Biochemist: The target is an MxaD family protein from Actinomycetes, possibly a single domain of it, with this sequence: MRVTETCVIRTTPDAVWKVGGDTANVADWIPALEKSHQHGDLRYATFANGGGEATERIVHHDDPQRSYTYEYVSGPLPLSFYSSTFTVNDHPEGAEVVWSAEFASTSPESEPELAEAITDIYRSALVELANRTQ

The starting design is a minibinder of 92 residues: SRAFQRVLEAAVERIRRTLEEETVESARRFLRALIRKLRRRRAVRELFGPDRIRELYGQLRFAFIVMTHAAVQRDLRDGNGAFLERQRREAQ

Co-folded model of the target and the binder:
Amino acid sequence: MRVTETCVIRTTPDAVWKVGGDTANVADWIPALEKSHQHGDLRYATFANGGGEATERIVHHDDPQRSYTYEYVSGPLPLSFYSSTFTVNDHPEGAEVVWSAEFASTSPESEPELAEAITDIYRSALVELANRTQ
Amino acid sequence: SRAFQRVLEAAVERIRRTLEEETVESARRFLRALIRKLRRRRAVRELFGPDRIRELYGQLRFAFIVMTHAAVQRDLRDGNGAFLERQRREAQ
Repeated sequence: MRVTETCVIRTTPDAVWKVGGDTANVADWIPALEKSHQHGDLRYATFANGGGEATERIVHHDDPQRSYTYEYVSGPLPLSFYSSTFTVNDHPEGAEVVWSAEFASTSPESEPELAEAITDIYRSALVELANRTQ
Repeated sequence: SRAFQRVLEAAVERIRRTLEEETVESARRFLRALIRKLRRRRAVRELFGPDRIRELYGQLRFAFIVMTHAAVQRDLRDGNGAFLERQRREAQ
């Protein structure tokens, strides 16, 4: 399945990227996360409300293009794979954020709820990113 | 913030009990009905605001997914298969 969320933030792409591209500190602006840290290419994110810890791999991080891609390695979710790209583009009114995940569930019955959860987490996070950068 | 957390905790407890006593499909129906109800309630939207209510939906769905996955894994590891058999019977 694929989930894509987009928003326009009324500030510079560099200002948005300074926050959104700081991969180690995503918990600072993603409400679903309680804590995050990174060692090398591995990011560790703790979900809020006792949701457990996920390990992710940052597979591509391109500051000039303001884009990074990360993959789910392990954690509490029934994912067979998850690859997500976070990109900040130029836009006439400021910056355009495009956040797109491709994934499959090990539990097909739960895949619709997983897609909706990712959508809601991304949308709420993008609102907070805008609040912190505008 | 306390209201947000109280709603989340109450819903999570209800999901936990439903998984224990009924089925995954019953818990899914409860979750979908709860989210639909919250979307329709102006008082809820005013209490939390549109941003916080969206966050609540995501955390509720996420909790359902994690708890369901944990229940399946527990039954495979430690259980007598009663949980998984209950799901199979409902699917028929």

Where do they meet?

Structural biologist: All the structures and binding effects we discuss are inferred by computation, not observed in experiments. The binder's fourth helix lies across a nonpolar patch formed by the target's Phe47, its Pro76–Leu77–Pro78 loop, and Leu114 and Ile121 in a helical stretch. That stretch also presents the acidic Glu113, Glu116 and Asp120. From the sides, the binder's second helix reaches target Glu113, and its first helix meets target Asn49 in a loop.

Biochemist: The first trial makes the binder replacement Asp51→Ile, in the fourth helix. How does it fare?

Structural biologist: It comes out level with the start in the prediction. Both side chains rest against target Val127. Isoleucine might seem the better partner for a valine, but it brings no evident gain, so the start remains the current lead.

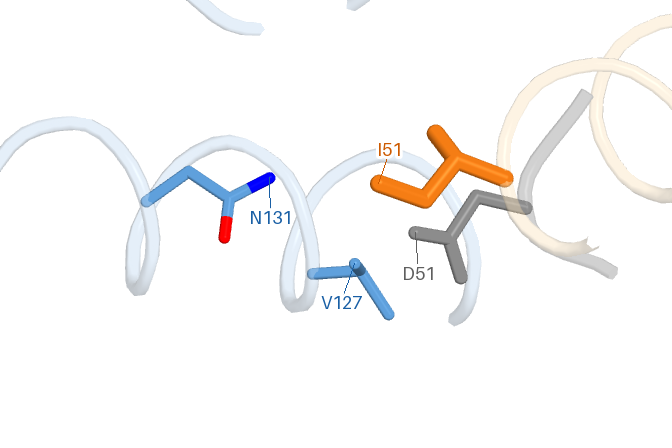
Binder Asp51→Ile near target Val127 and Asn131, with the old side chain gray, the new one orange and target residues blue. The close-ups each come from a single predicted structure, whose polar contacts are dashed; the discussion ignores those that don't recur across predictions.

Biochemist: What about Asp51→Pro?

Structural biologist: The prediction is again a tie, and Asp51 stays. Proline keeps the contact with target Val127. It restricts the backbone and often disrupts helices, yet this position appears to accept it.

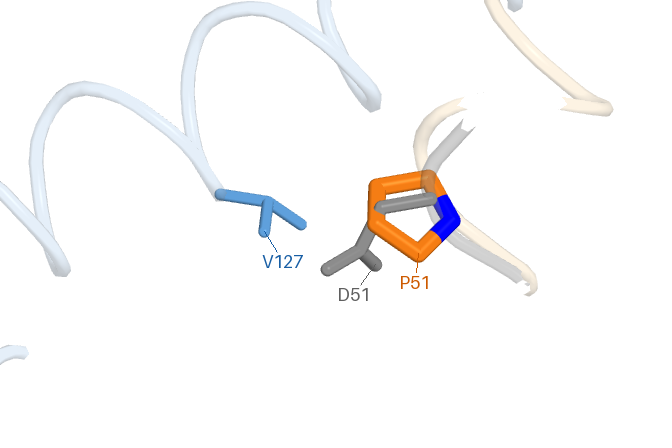
Binder Asp51→Pro beside target Val127.

Biochemist: Further along that helix, what does Gln59→Phe do?

Structural biologist: It finishes even with the current lead and is set aside. Glutamine hydrogen-bonds to target Asn49, whereas phenylalanine lies against target Ala32 and Ala48. Binder Phe62 also picks up target Gly51. The added nonpolar contact may roughly repay the lost hydrogen bond.

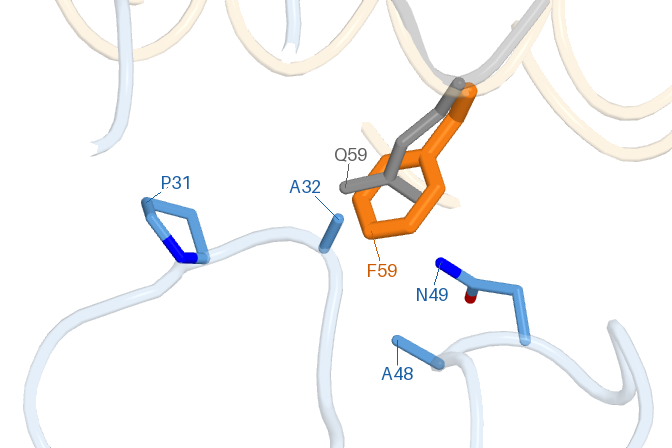
Binder Gln59→Phe with target Pro31, Ala32, Ala48 and Asn49.

Biochemist: And reversing a charge on the same helix, with Glu55→Arg?

Structural biologist: The predicted standing hardly moves, so Glu55 is retained. Either side chain leans on target Pro31. Elsewhere, binder Val24 gains contact with target Glu109 and binder Ile65 with target Ser110, while binder Arg54 loses its salt bridge to target Asp120. Those shifts may cancel.

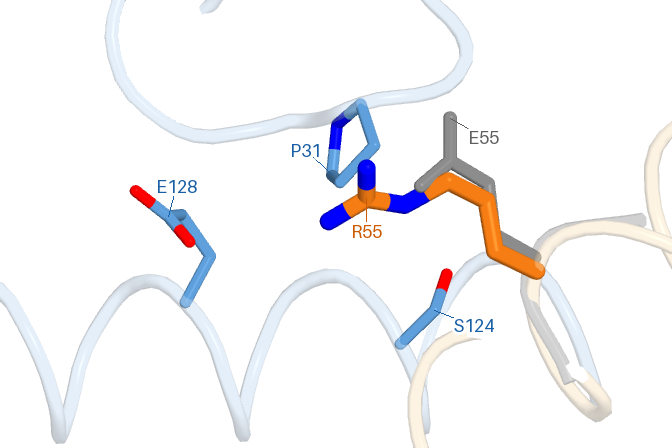
Binder Glu55→Arg with target Pro31, Ser124 and Glu128.

Biochemist: How does Gln5→His, in the first helix, compare?

Structural biologist: It comes out neither ahead nor behind, and the start still leads. Glutamine's hydrogen bond to target Asn49 disappears, and histidine finds no lasting partner. That bond probably contributes little, as is common where water can take its place.

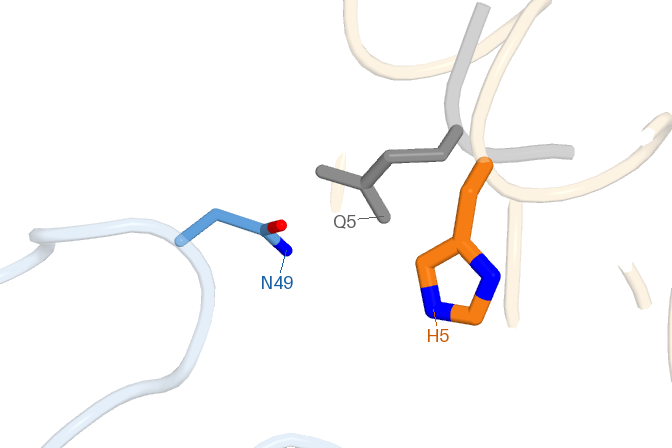
Binder Gln5→His near target Asn49.

Biochemist: Back in the fourth helix, what happens with Arg61→Lys?

Structural biologist: This one comes out ahead in the prediction and becomes the current lead. Like arginine, lysine lies along target Glu116 and Ala117 and forms salt bridges with target Glu116 and Asp120, so its own contacts don't explain the gain. Nearby, binder Gln59 adds a hydrogen bond to the backbone of target Pro31 and a contact with target Ala32. Perhaps the smaller charged group lets the helix settle differently while still complementing the acids.

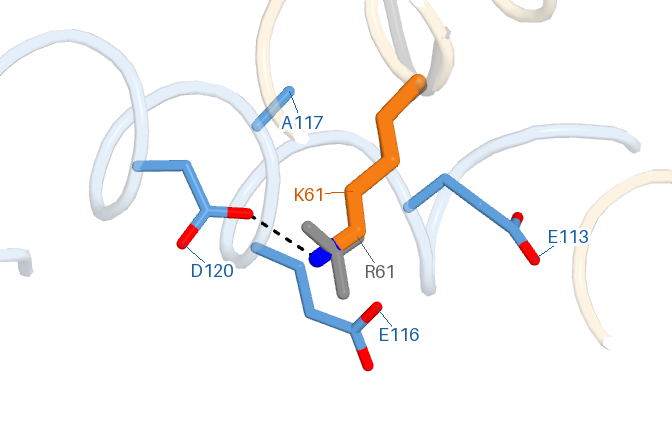
Binder Arg61→Lys with target Glu113, Glu116, Ala117 and Asp120.

Biochemist: With Lys61 in place, what does Asp51→Phe give?

Structural biologist: A draw with the current lead, so it isn't carried forward. The ring meets target Val127, just as aspartate does. With isoleucine and proline also making little difference, this contact seems insensitive to side-chain size and charge.

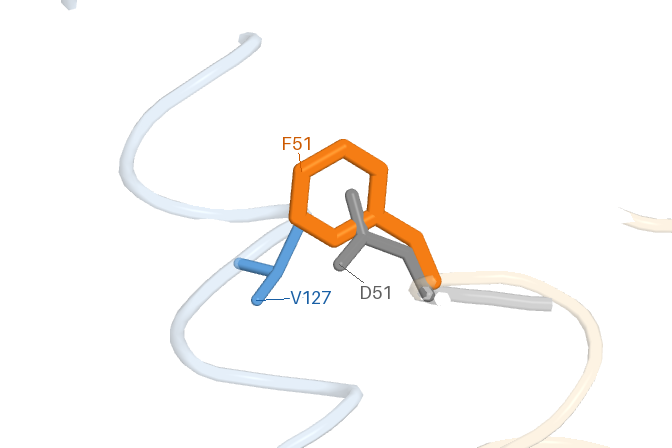
Binder Asp51→Phe beside target Val127.

Biochemist: How about Phe62→Ser, also in the fourth helix?

Structural biologist: It falls behind in the prediction and is dropped. Phenylalanine nestles among target Phe47, Leu77 and Ile121, while serine only grazes target Ala117. Binder Gln59 also loses its hydrogen bond to the backbone of target Pro31. A small polar side chain probably leaves this hydrophobic patch poorly covered.

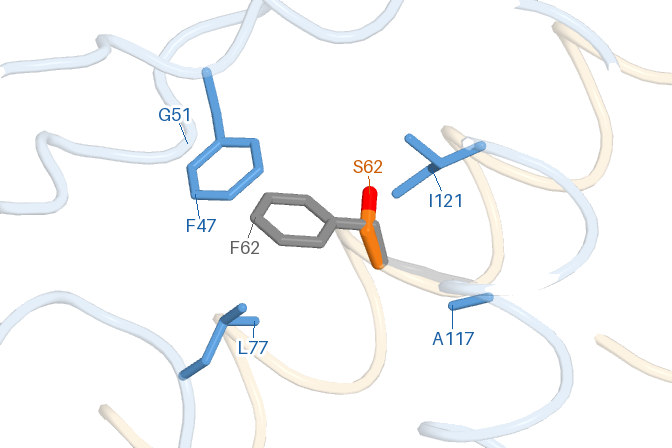
Binder Phe62→Ser with target Phe47, Gly51, Leu77, Ala117 and Ile121.

Biochemist: And Phe62→Leu?

Structural biologist: The prediction puts it ahead, so Leu62 joins Lys61 in the current lead. Leucine reaches the same target residues as phenylalanine: Phe47, Leu77 and Ile121. The contacts alone therefore don't account for the improvement. Taken with serine, the result suggests that the patch needs nonpolar bulk, and that a branched aliphatic shape fits it more comfortably than a flat ring.

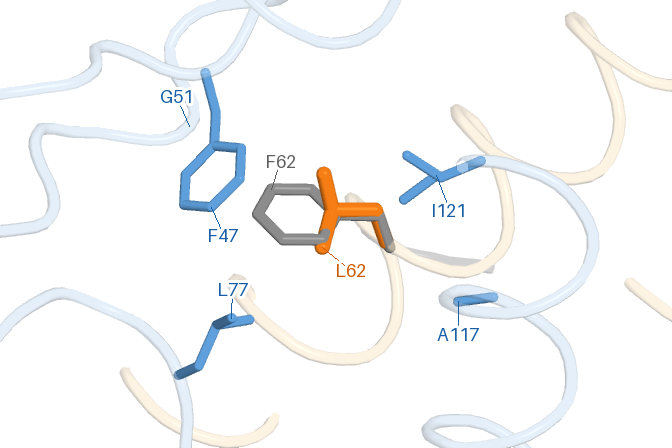
Binder Phe62→Leu with target Phe47, Gly51, Leu77, Ala117 and Ile121.

Biochemist: What comes of Glu9→Arg in the first helix?

Structural biologist: There is no appreciable predicted change, and Glu9 stays. Neither side chain engages the target consistently, which probably explains why even a reversed charge is tolerated.

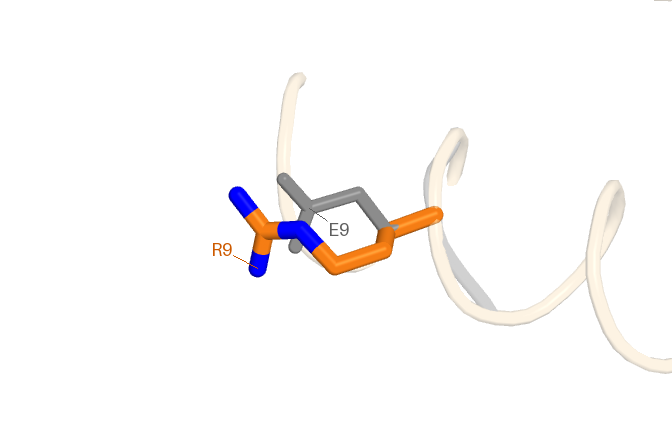
Binder Glu9→Arg, with no target residue near enough to be drawn.

Biochemist: And next door, Leu8→Val?

Structural biologist: It comes out level, leaving the current lead as it is. The shorter valine still touches target Asn49. Binder Arg54 gains contact with target Ser124, while binder Gln59 loses contact with target Ala32, with no apparent net benefit.

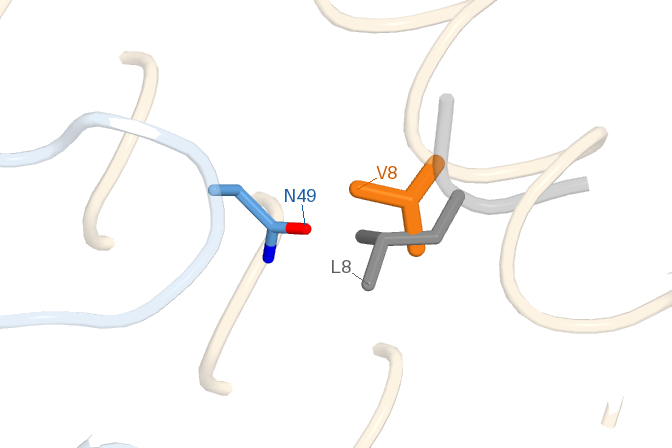
Binder Leu8→Val beside target Asn49.

Biochemist: Where does Val66→Ile, in the fourth helix, land?

Structural biologist: Ahead in the prediction, and it is carried forward. Valine touches target Gly51 and Pro76. Isoleucine keeps those and extends to target Phe47 and Leu77, and binder Val12 now meets target Asn49 as well. The extra carbon plausibly fills space over the same hydrophobic patch that binder Leu62 occupies.

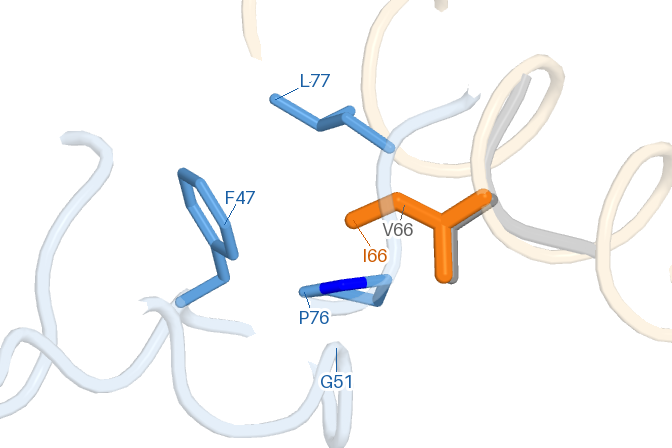
Binder Val66→Ile with target Phe47, Gly51, Pro76 and Leu77.

Biochemist: What about its neighbour, with Ile65→Leu?

Structural biologist: The two designs come out about equal, so Ile65 remains. Isoleucine contacts target Pro78, Ser110, Glu113 and Leu114, of which leucine keeps only Glu113 and Leu114. Binder Val24 also parts from target Glu109, binder Arg28 loses its hydrogen bond to that residue's backbone, and the backbone of binder Glu55 loses its bond to target Ser124. The contacts don't explain why these losses cost so little.

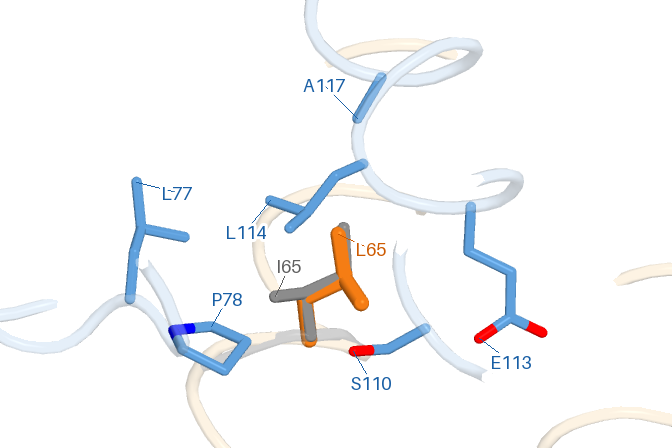
Binder Ile65→Leu with target Leu77, Pro78, Ser110, Glu113, Leu114 and Ala117.

Biochemist: How does Tyr57→Ser fare, on the same helix?

Structural biologist: It comes out ahead in the prediction and enters the current lead. Tyrosine merely brushes target Asp120, whereas serine hydrogen-bonds to it. Binder Val72 also gains contact with target Glu109. Both side chains carry a hydroxyl, but serine holds it close to the backbone, apparently at a better distance from the carboxylate.

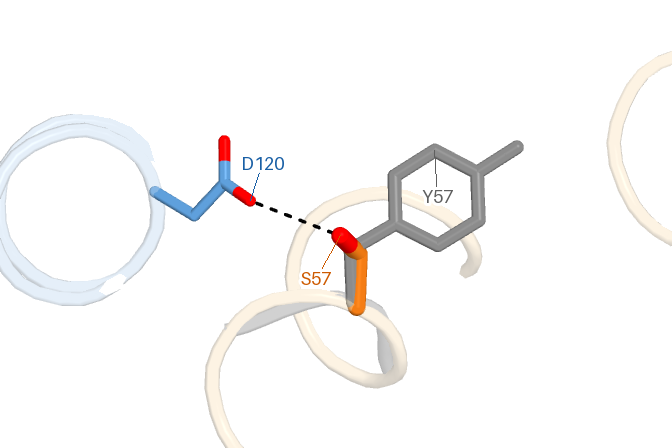
Binder Tyr57→Ser beside target Asp120.

Biochemist: What does Ile65→Lys do?

Structural biologist: It ties with the current lead and isn't adopted. Lysine gives up target Pro78 but still lies against target Ser110, Glu113 and Leu114, adding a hydrogen bond to that serine and a salt bridge to that glutamate. Binder His69 gains contact with target Leu77. Against this, binder Lys61 loses its salt bridge to target Glu116, binder Arg28 its bond to the backbone of target Glu109, and binder Phe64 its contact with target Ser110. The gains and losses may balance.

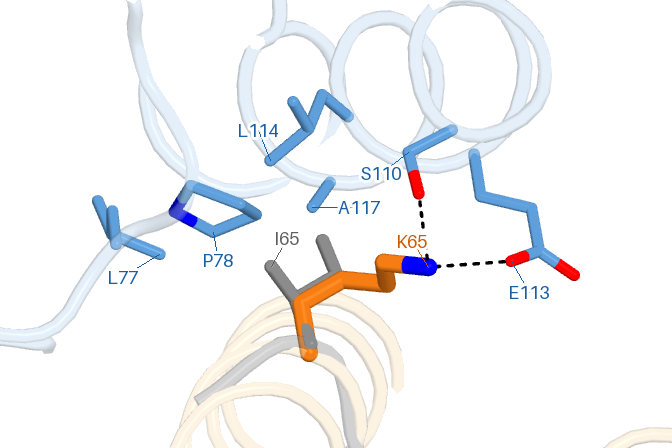
Binder Ile65→Lys with target Leu77, Pro78, Ser110, Glu113, Leu114 and Ala117.

Biochemist: In the second helix, what about Leu31→Val?

Structural biologist: The prediction is essentially unchanged, and Leu31 is kept. Leucine only skims target Glu113, and valine has no persistent target contact. Binder Arg28, Lys61 and Phe64 lose the same interactions as in the previous trial, which suggests that those particular ones are dispensable.

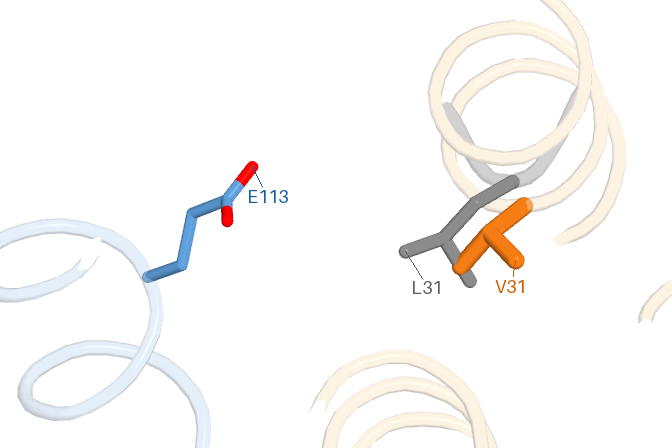
Binder Leu31→Val near target Glu113.

Biochemist: And Arg32→Gly beside it?

Structural biologist: That also comes out level, so Arg32 stays. Arginine forms salt bridges with target Glu113 and Glu116, and glycine offers nothing in their place. The contacts don't explain the tie, though other positive binder residues near those acids may make this arginine redundant.

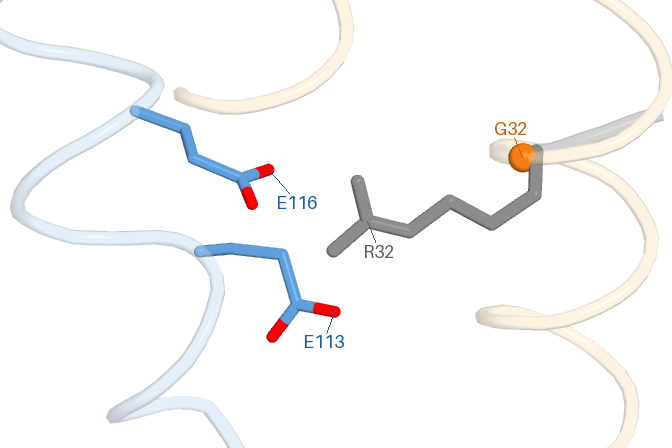
Binder Arg32→Gly with target Glu113 and Glu116.

Biochemist: Which design is best overall?

Structural biologist: The one combining Arg61→Lys, Phe62→Leu, Val66→Ile and Tyr57→Ser, all in the fourth helix. It comes out far ahead of the start in the prediction, and its interface is modelled with confidence. Its sequence is: SRAFQRVLEAAVERIRRTLEEETVESARRFLRALIRKLRRRRAVRELFGPDRIRELSGQLKLAFIIMTHAAVQRDLRDGNGAFLERQRREAQ

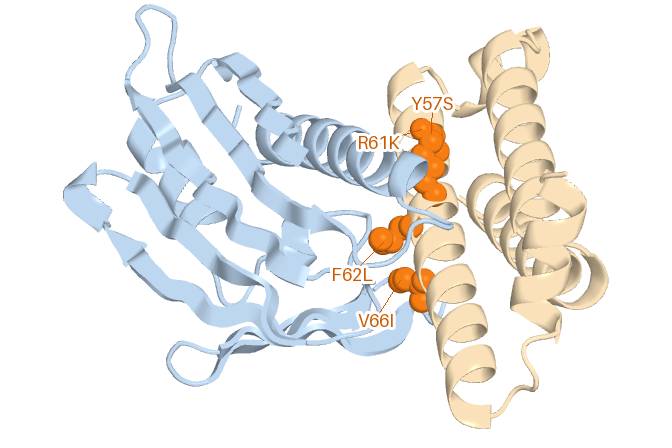
The whole final complex, with the target pale blue, the binder pale orange and side chains that differ from the start as orange spheres.

Biochemist: So what does this target want from a binder?

Structural biologist: The predictions favor a helix that covers the hydrophobic patch with well-fitted aliphatic side chains. In the final model, binder Leu62 sits against target Phe47 and Ile121, and binder Ile66 spans target Phe47, Gly51, Pro76 and Leu77. Alongside, they favor polar partners for the target's acids: lysine at binder position 61, bridging target Glu116 and Asp120, and a short hydrogen-bond donor, serine, at position 57 for target Asp120.

Other binder positions look more permissive. Position 65 accepts isoleucine, leucine or lysine, each offering a hydrocarbon stretch to target Leu114, and position 59 can trade a hydrogen bond for nonpolar contact. The individual replacements at positions 5, 8, 9, 31, 32, 51 and 55 make little predicted difference.

The thing to avoid is a small polar residue such as serine at binder position 62. Nor is there a predicted reward for added hydrophobicity opposite target Val127. What the predictions favor is a close nonpolar fit around target Phe47, with polar side chains of the right reach beside target Asp120.